# Designing a nanobody against a Bradyrhizobium cold shock domain

The target is a cold shock domain-containing protein from an unclassified Bradyrhizobium.

Target sequence: MNGYGTIETIYRQLGIGVIKKENGEQVIFTAGAVKGGDAGFQDLTEGDKVHYRVFKDQIGSIGIARDVWTKHESK

Starting nanobody, numbered sequentially along the chain: QVQLVESGGGLVQPGGSLRLSCAASRSISNMLLVGWYRQAPGKERESVASHIIIGRIDYADSVKGRFTISRDNAKNTVYLQMNSLKPEDTAVYYCTTRELGGRSNSWGQGTQVTVSS

The two are predicted to dock like this:
């Protein structure tokens, strides 16, 4: 499912980010999920607006994103 | 790739308890996710309990208050304590992990839990 949210926290040492959805729920992602790879991840900062995709196959209720990109990048 | 081996399943009467164990071939202290899923015959696999590295623990609504996920990082082992078991809990239970930077989860082969009179 595609979604939209705001970067809440970046754990750079772990390569992990947290997106806050409009409803207050969180989605977690790794640097490997970001368009542009590590460079794309390092360019993200708290407050950035991002699009994301969650696939049901492994991450069900935990909301871990497989793809993350900024509003200005096509998926 | 981490290897996962589940144990502790079996046949138990309603109201009983079981403790599932999942031994990992590598350290679990830095896994993005450790967790338990289950699949009943004819049903889709569903999340039961998850422990995410940032400290978040999630349970399926159907097991909340009855099941507890825990782990022992020194033994590289994840546990699922299942209390007050019901026939609806009958399923194959799978341990899963996802490494930091990993693109997919590793899965165990599963352990059968049967709750029946």
């Amino acid at each position: 499912m595609n979604g939209y949210g705001t970067i809440e926290t970046i754990y750079r040492q772990l390569g992990i980010g947290v997106i806050k959805k409009e409803n207050g729920e969180q989605v977690i992602f790794t640097a490997g999920a970001v368009k542009g790879g590590d460079a794309g991840f390092q360019d993200l900062t708290e407050g950035d607006k991002v699009h994301y995709r969650v696939f049901k196959d492994q991450i069900g209720s935990i909301g871990i994103a497989r793809d993350v990109w900024t509003k200005h990048e096509s998926k | 790739q981490v290897q996962l081996v589940e144990s502790g399943g079996g046949l138990v009467q309603p109201g009983g308890s079981l403790r599932l164990s999942c031994a990992a071939s590598r350290s679990i202290s830095n896994m993005l996710l450790v967790g338990w899923y289950r699949q009943a015959p004819g049903k889709e696999r569903e999340s039961v309990a998850s422990h995410i590295i940032i400290g978040r623990i999630d349970y399926a609504d159907s097991v909340k208050g009855r099941f507890t996920i825990s782990r022992d990082n020194a033994k590289n082992t994840v546990y699922l304590q299942m209390n007050s078991l019901k026939p609806e809990d009958t399923a194959v239970y799978y341990c899963t992990t996802r490494e930091l930077g990993g693109r997919s989860n590793s899965w165990g082969q599963g352990t059968q839990v049967t709750v029946s009179s």

All structures and binding changes here are computed predictions, not measurements.

## 1. L33V

Does L33V outperform the starting design? Yes, it is predicted to bind better and becomes the baseline. The starting nanobody has no reliable pose, whereas V33 in CDR1 rests against target I59. The shorter hydrophobic side chain may fit better, though there are no earlier contacts to compare.

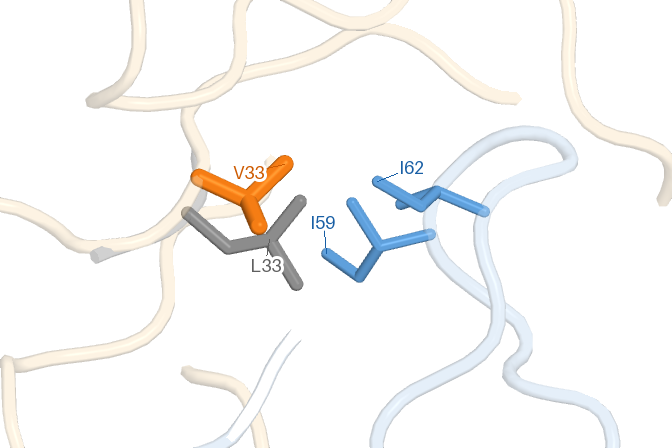
L33V near target I59 and I62, with the old side chain gray, the new one orange and target residues blue. The close-ups each come from a single predicted structure, whose polar contacts are dashed; some don't hold up in repeat predictions, and the text doesn't count them.

## 2. D58N/L100R

Gain, loss or no change from D58N/L100R? A large predicted gain, and both mutations are kept. In CDR2, N58 gives up aspartate's hydrogen bond to target S61. In CDR3, R100 preserves leucine's packing against target I16 and adds a hydrogen bond to the target's L14 backbone, which a leucine side chain cannot make.

Binder L32 also gains contact with target I16 and T30, and binder R56 forms a salt bridge with target E8. Neither mutation can be credited alone.

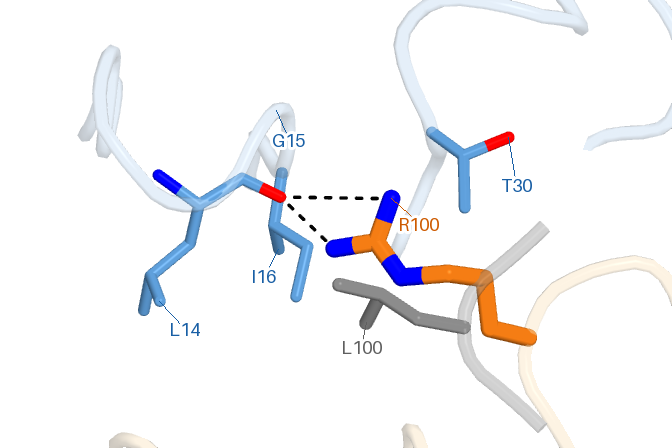
L100R near target L14, G15, I16 and T30.

## 3. S104G

Any binding penalty from S104G? Yes, a predicted penalty, so serine stays. Either CDR3 residue only grazes target D57, but binder L32 loses contact with target I16. Glycine may loosen the loop; the local contacts offer no explanation.

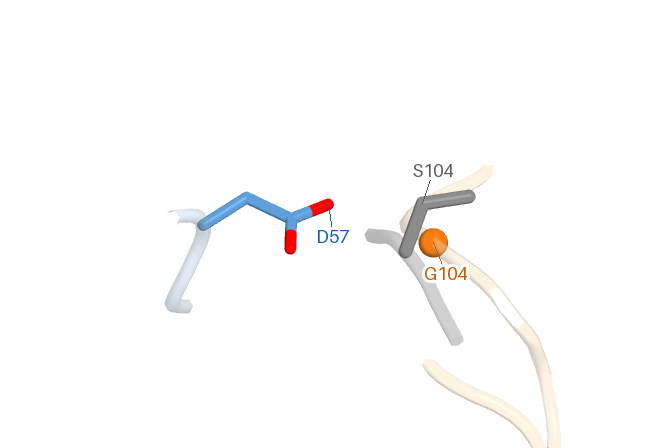
S104G near target D57.

## 4. I52P

What happens when the binder carries I52P? Predicted binding improves greatly, and the mutation joins the baseline. This CDR2 position keeps target I62 and trades polar Q26 for hydrophobic I28. Binder L32, S50 and I54 gain packing against target I64, I62 and V18, respectively, although binder R98 loses its salt bridge to target D57. Proline's rigid ring may shape the loop to suit this hydrophobic surface.

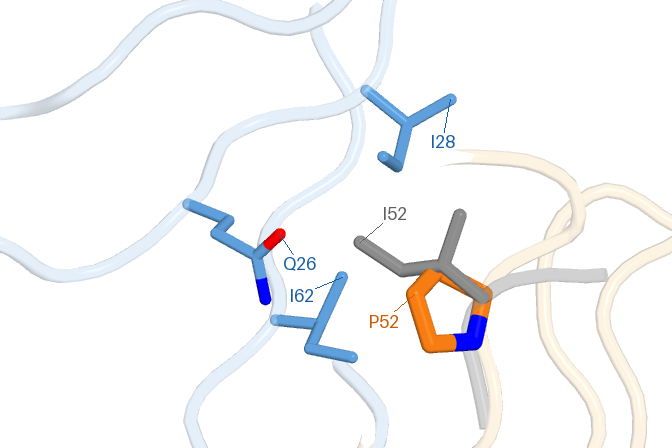
I52P near target Q26, I28 and I62.

## 5. I54L

Would the I54L design bind any differently from the baseline? Essentially no differently, the model predicts, so I54 stays. Both isomers cover target I16, G17 and V18, with leucine exchanging Y11 for T9. This patch seems to accept either hydrophobic shape.

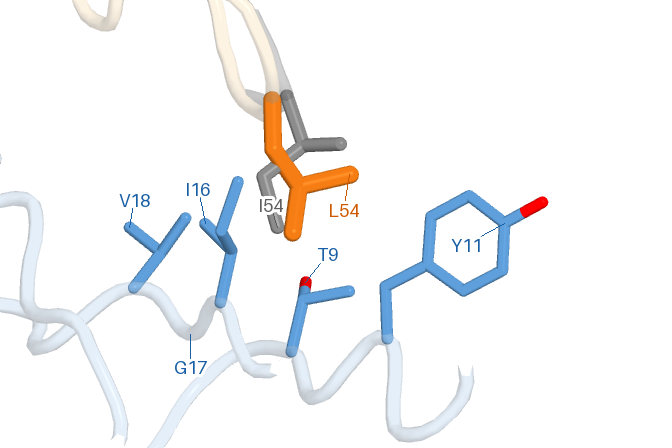
I54L near target T9, Y11, I16, G17 and V18.

## 6. R103S

Does R103S outperform the baseline? No, predicted binding is on par, and R103 remains. Serine lies against target F55 as arginine does, suggesting that this CDR3 contact needs neither length nor positive charge.

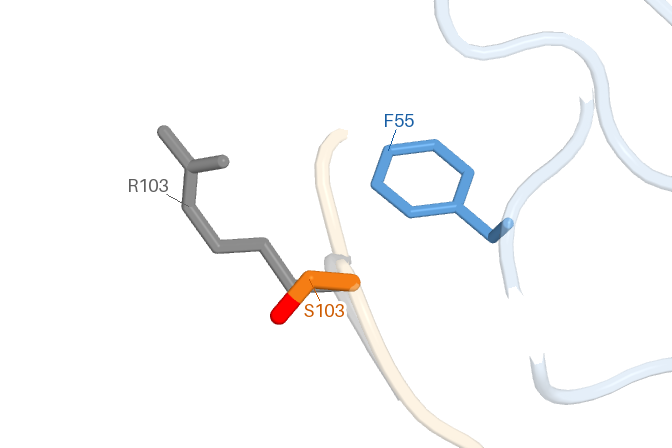
R103S near target F55.

## 7. N30T

Gain, loss or no change from N30T? No predicted change, so N30 stays. Neither residue makes a lasting target contact from this CDR1 position, which probably explains the tolerance.

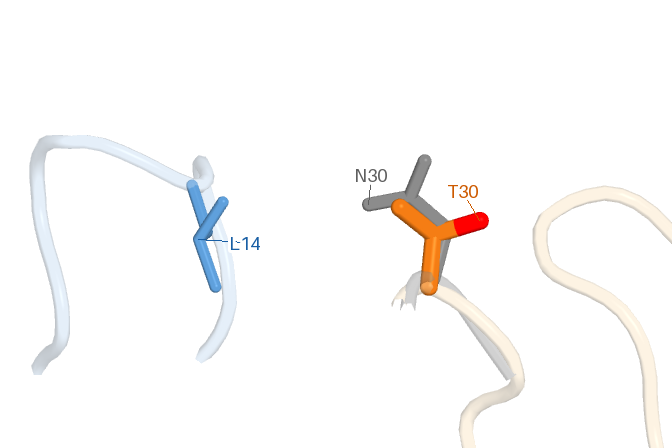
N30T shown with target L14.

## 8. I53A

Any penalty from I53A? None is predicted, and no bonus either, so I53 remains. Isoleucine packs against target I16, while the smaller alanine only brushes I16 and I28. Binder L32, P52 and R98 also lose contacts, but a new hydrogen bond from binder N58 to target S61 may compensate.

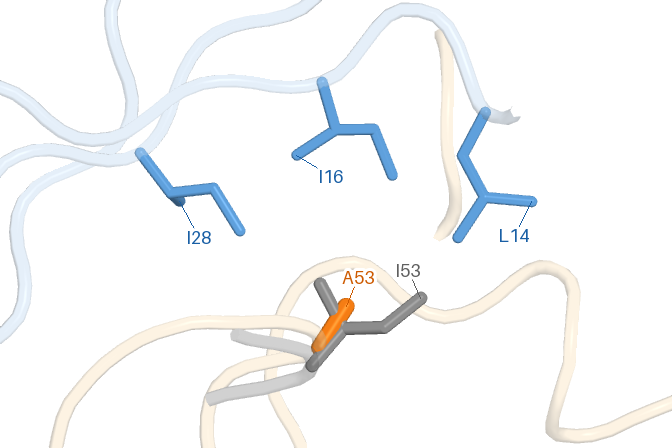
I53A near target L14, I16 and I28.

## 9. S50R

What happens to binding with S50R? It is predicted to deteriorate, and the mutation is dropped. Arginine keeps this CDR2 serine's contacts with target I59 and I62 and adds G60. Placing a charge beside two isoleucines may cost more than the extra contact returns.

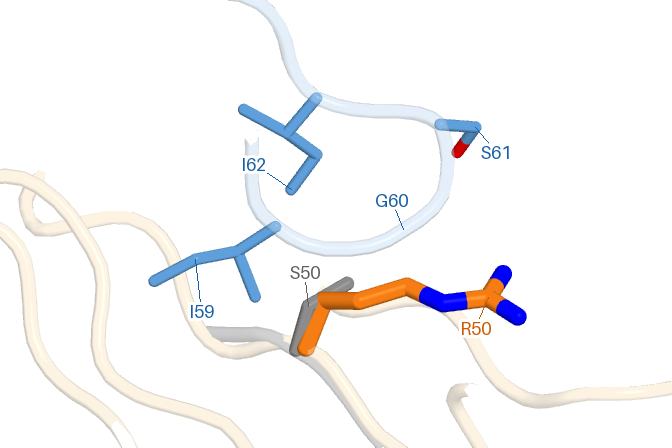
S50R near target I59, G60, S61 and I62.

## 10. R56Q

Would R56Q make the nanobody bind any differently? No, computed binding is essentially unchanged, and R56 stays. Glutamine retains the backbone hydrogen bond to target Q26, but loses the packing there, the salt bridge to E8 and the hydrogen bond to the G24 backbone. Arginine's extra interactions apparently add little, perhaps because water competes for the polar ones.

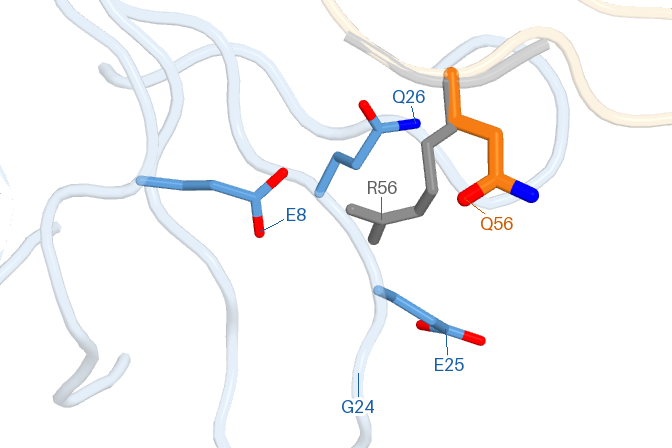
R56Q near target E8, G24, E25 and Q26.

## 11. T96M

Does T96M beat the baseline? No, it is predicted to underperform and is set aside. Both CDR3 residues contact target I59, but with methionine, binder N105 loses its backbone hydrogen bond to target D57. The longer side chain may nudge the two loops apart.

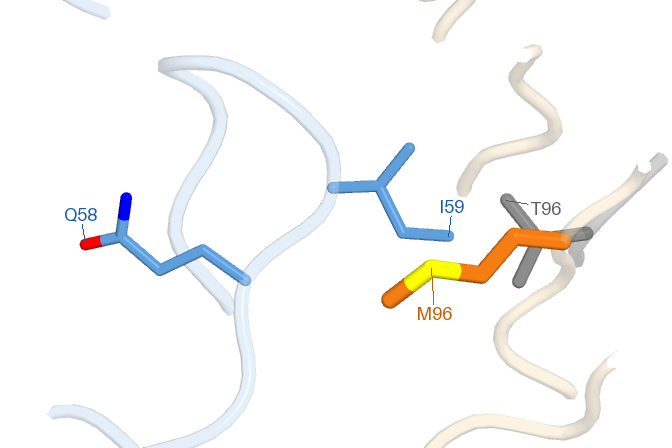
T96M near target Q58 and I59.

## 12. G35Y

Gain, loss or no change from G35Y? A large predicted loss, so this CDR1 glycine stays. Glycine only skims target I59, whereas tyrosine hydrogen-bonds to target Q58 and the I62 backbone. Despite these and other new contacts, binder V33 and S50 both lose target I59. The ring plausibly takes up room that this isoleucine needs.

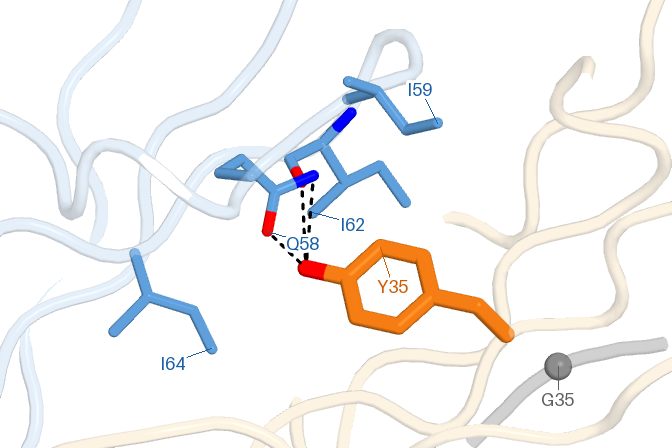
G35Y near target Q58, I59, I62 and I64.

## 13. S50F

Any binding penalty from S50F? Neither penalty nor bonus is predicted, and S50 remains. Phenylalanine keeps target I59 and swaps I62 for G60, while contacts elsewhere are both gained and lost. Tolerance of this large ring suggests that the trouble with S50R is charge more than size.

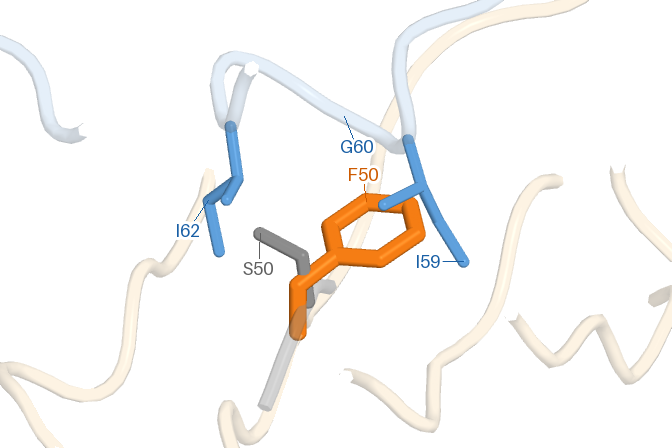
S50F near target I59, G60 and I62.

## 14. G35D/R56K

What happens when the binder carries G35D/R56K? Predicted binding deteriorates sharply, and neither mutation is kept. D35 lightly touches target I59 and G60, and binder V33 and S50 again lose I59. K56 loses arginine's salt bridge and hydrogen bonds, merely grazing target Q26. The results for R56Q and G35Y make position 35 the likelier cause, though this pair cannot establish it.

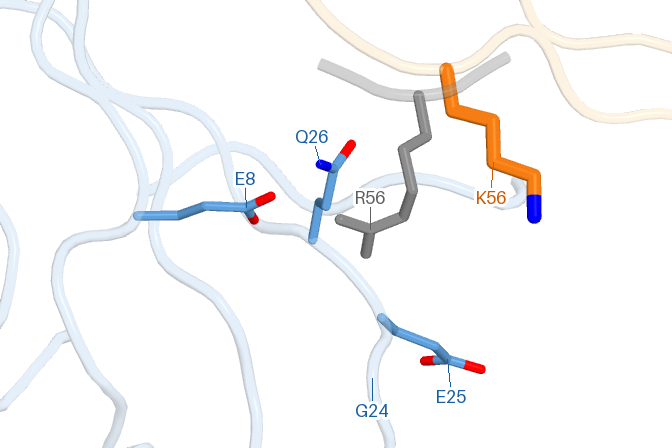
R56K near target E8, G24, E25 and Q26.

## 15. L32V

Would L32V change how well the nanobody binds? Hardly at all in the model, so L32 stays. Leucine nestles among target I16, I28, T30 and I64, while the shorter valine only just reaches the first three. Binder R100 and N105 also lose contacts, but binder V33 picks up target I64, perhaps offsetting the losses.

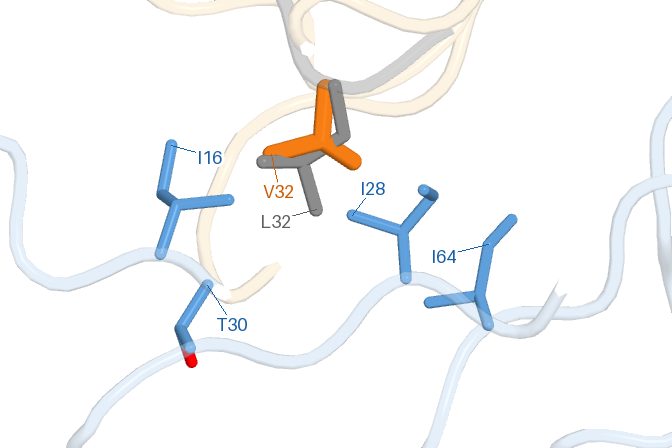
L32V near target I16, I28, T30 and I64.

## 16. V33E/N105D

Does V33E/N105D outperform the baseline? No, its predicted binding is far weaker, and the pair is discarded. E33 replaces valine's packing against target I59 and I62 with glancing contacts. In CDR3, D105 keeps target I59 but loses asparagine's hydrogen bonds to D57 and Q58. A charge on the hydrophobic patch, repulsion from target D57, or both could be responsible.

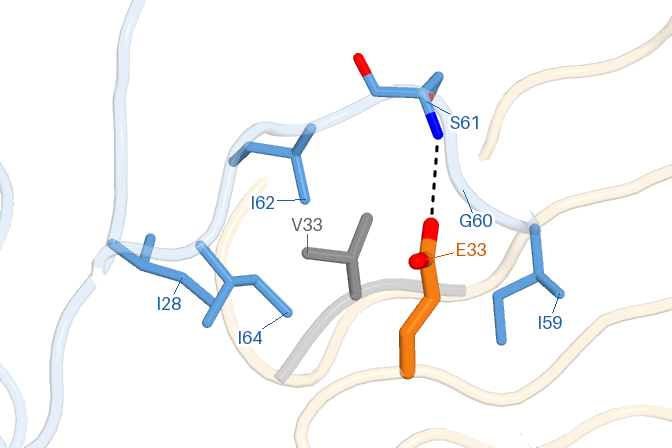
V33E near target I28, I59, G60, S61, I62 and I64.

## 17. P52L/N105Y

Gain, loss or no change from P52L/N105Y? A large predicted loss, so the baseline stands. L52 holds target I62 but loses I28. Y105 keeps target I59 and the backbone hydrogen bond to D57, but loses the bond to Q58. Binder V33 and S50 again part from target I59. Lost proline rigidity or added tyrosine bulk may shift the loops, but their effects cannot be separated.

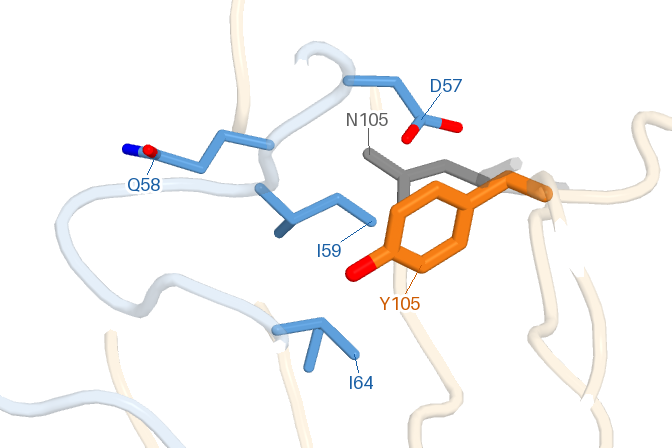
N105Y near target D57, Q58, I59 and I64.

## What this target wants from a binder

The best design carries L33V/I52P/D58N/L100R. It has a confidently modelled interface and is predicted to bind far better than the start.

Final sequence: QVQLVESGGGLVQPGGSLRLSCAASRSISNMLVVGWYRQAPGKERESVASHPIIGRINYADSVKGRFTISRDNAKNTVYLQMNSLKPEDTAVYYCTTRERGGRSNSWGQGTQVTVSS

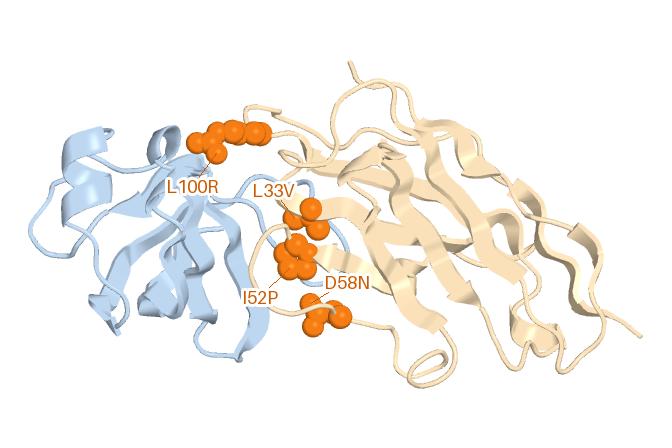
The final complex, with the target pale blue, the binder pale orange and side chains that differ from the start as orange spheres.

The predictions favor a snug, uncharged surface around target I59 and I62: valine at binder position 33, glycine at 35 and threonine at 96, with serine or phenylalanine at 50. Framework Y37 also contacts target I59. Proline at binder position 52 spans target I28 and I62, while binder L32, I53 and I54 cover the patch around target I16, each tolerating the hydrophobic replacement tried.

Among polar binder residues, the predictions favor N58 with R100, tested only together, and retain N105, which hydrogen-bonds to target D57 and Q58. Binder R98, never varied, contacts target F55, D57 and I64. Binder positions 30, 56 and 103 each accept a neutral polar substitute.

The predictions disfavor bulk at binder positions 35 and 96, arginine at 50 and glycine at 104. Paired mutations also caution against acidic residues at 33, 35 and 105. In every large predicted loss, binder positions 33 and 50 lose their packing against target I59, making it the first contact to protect.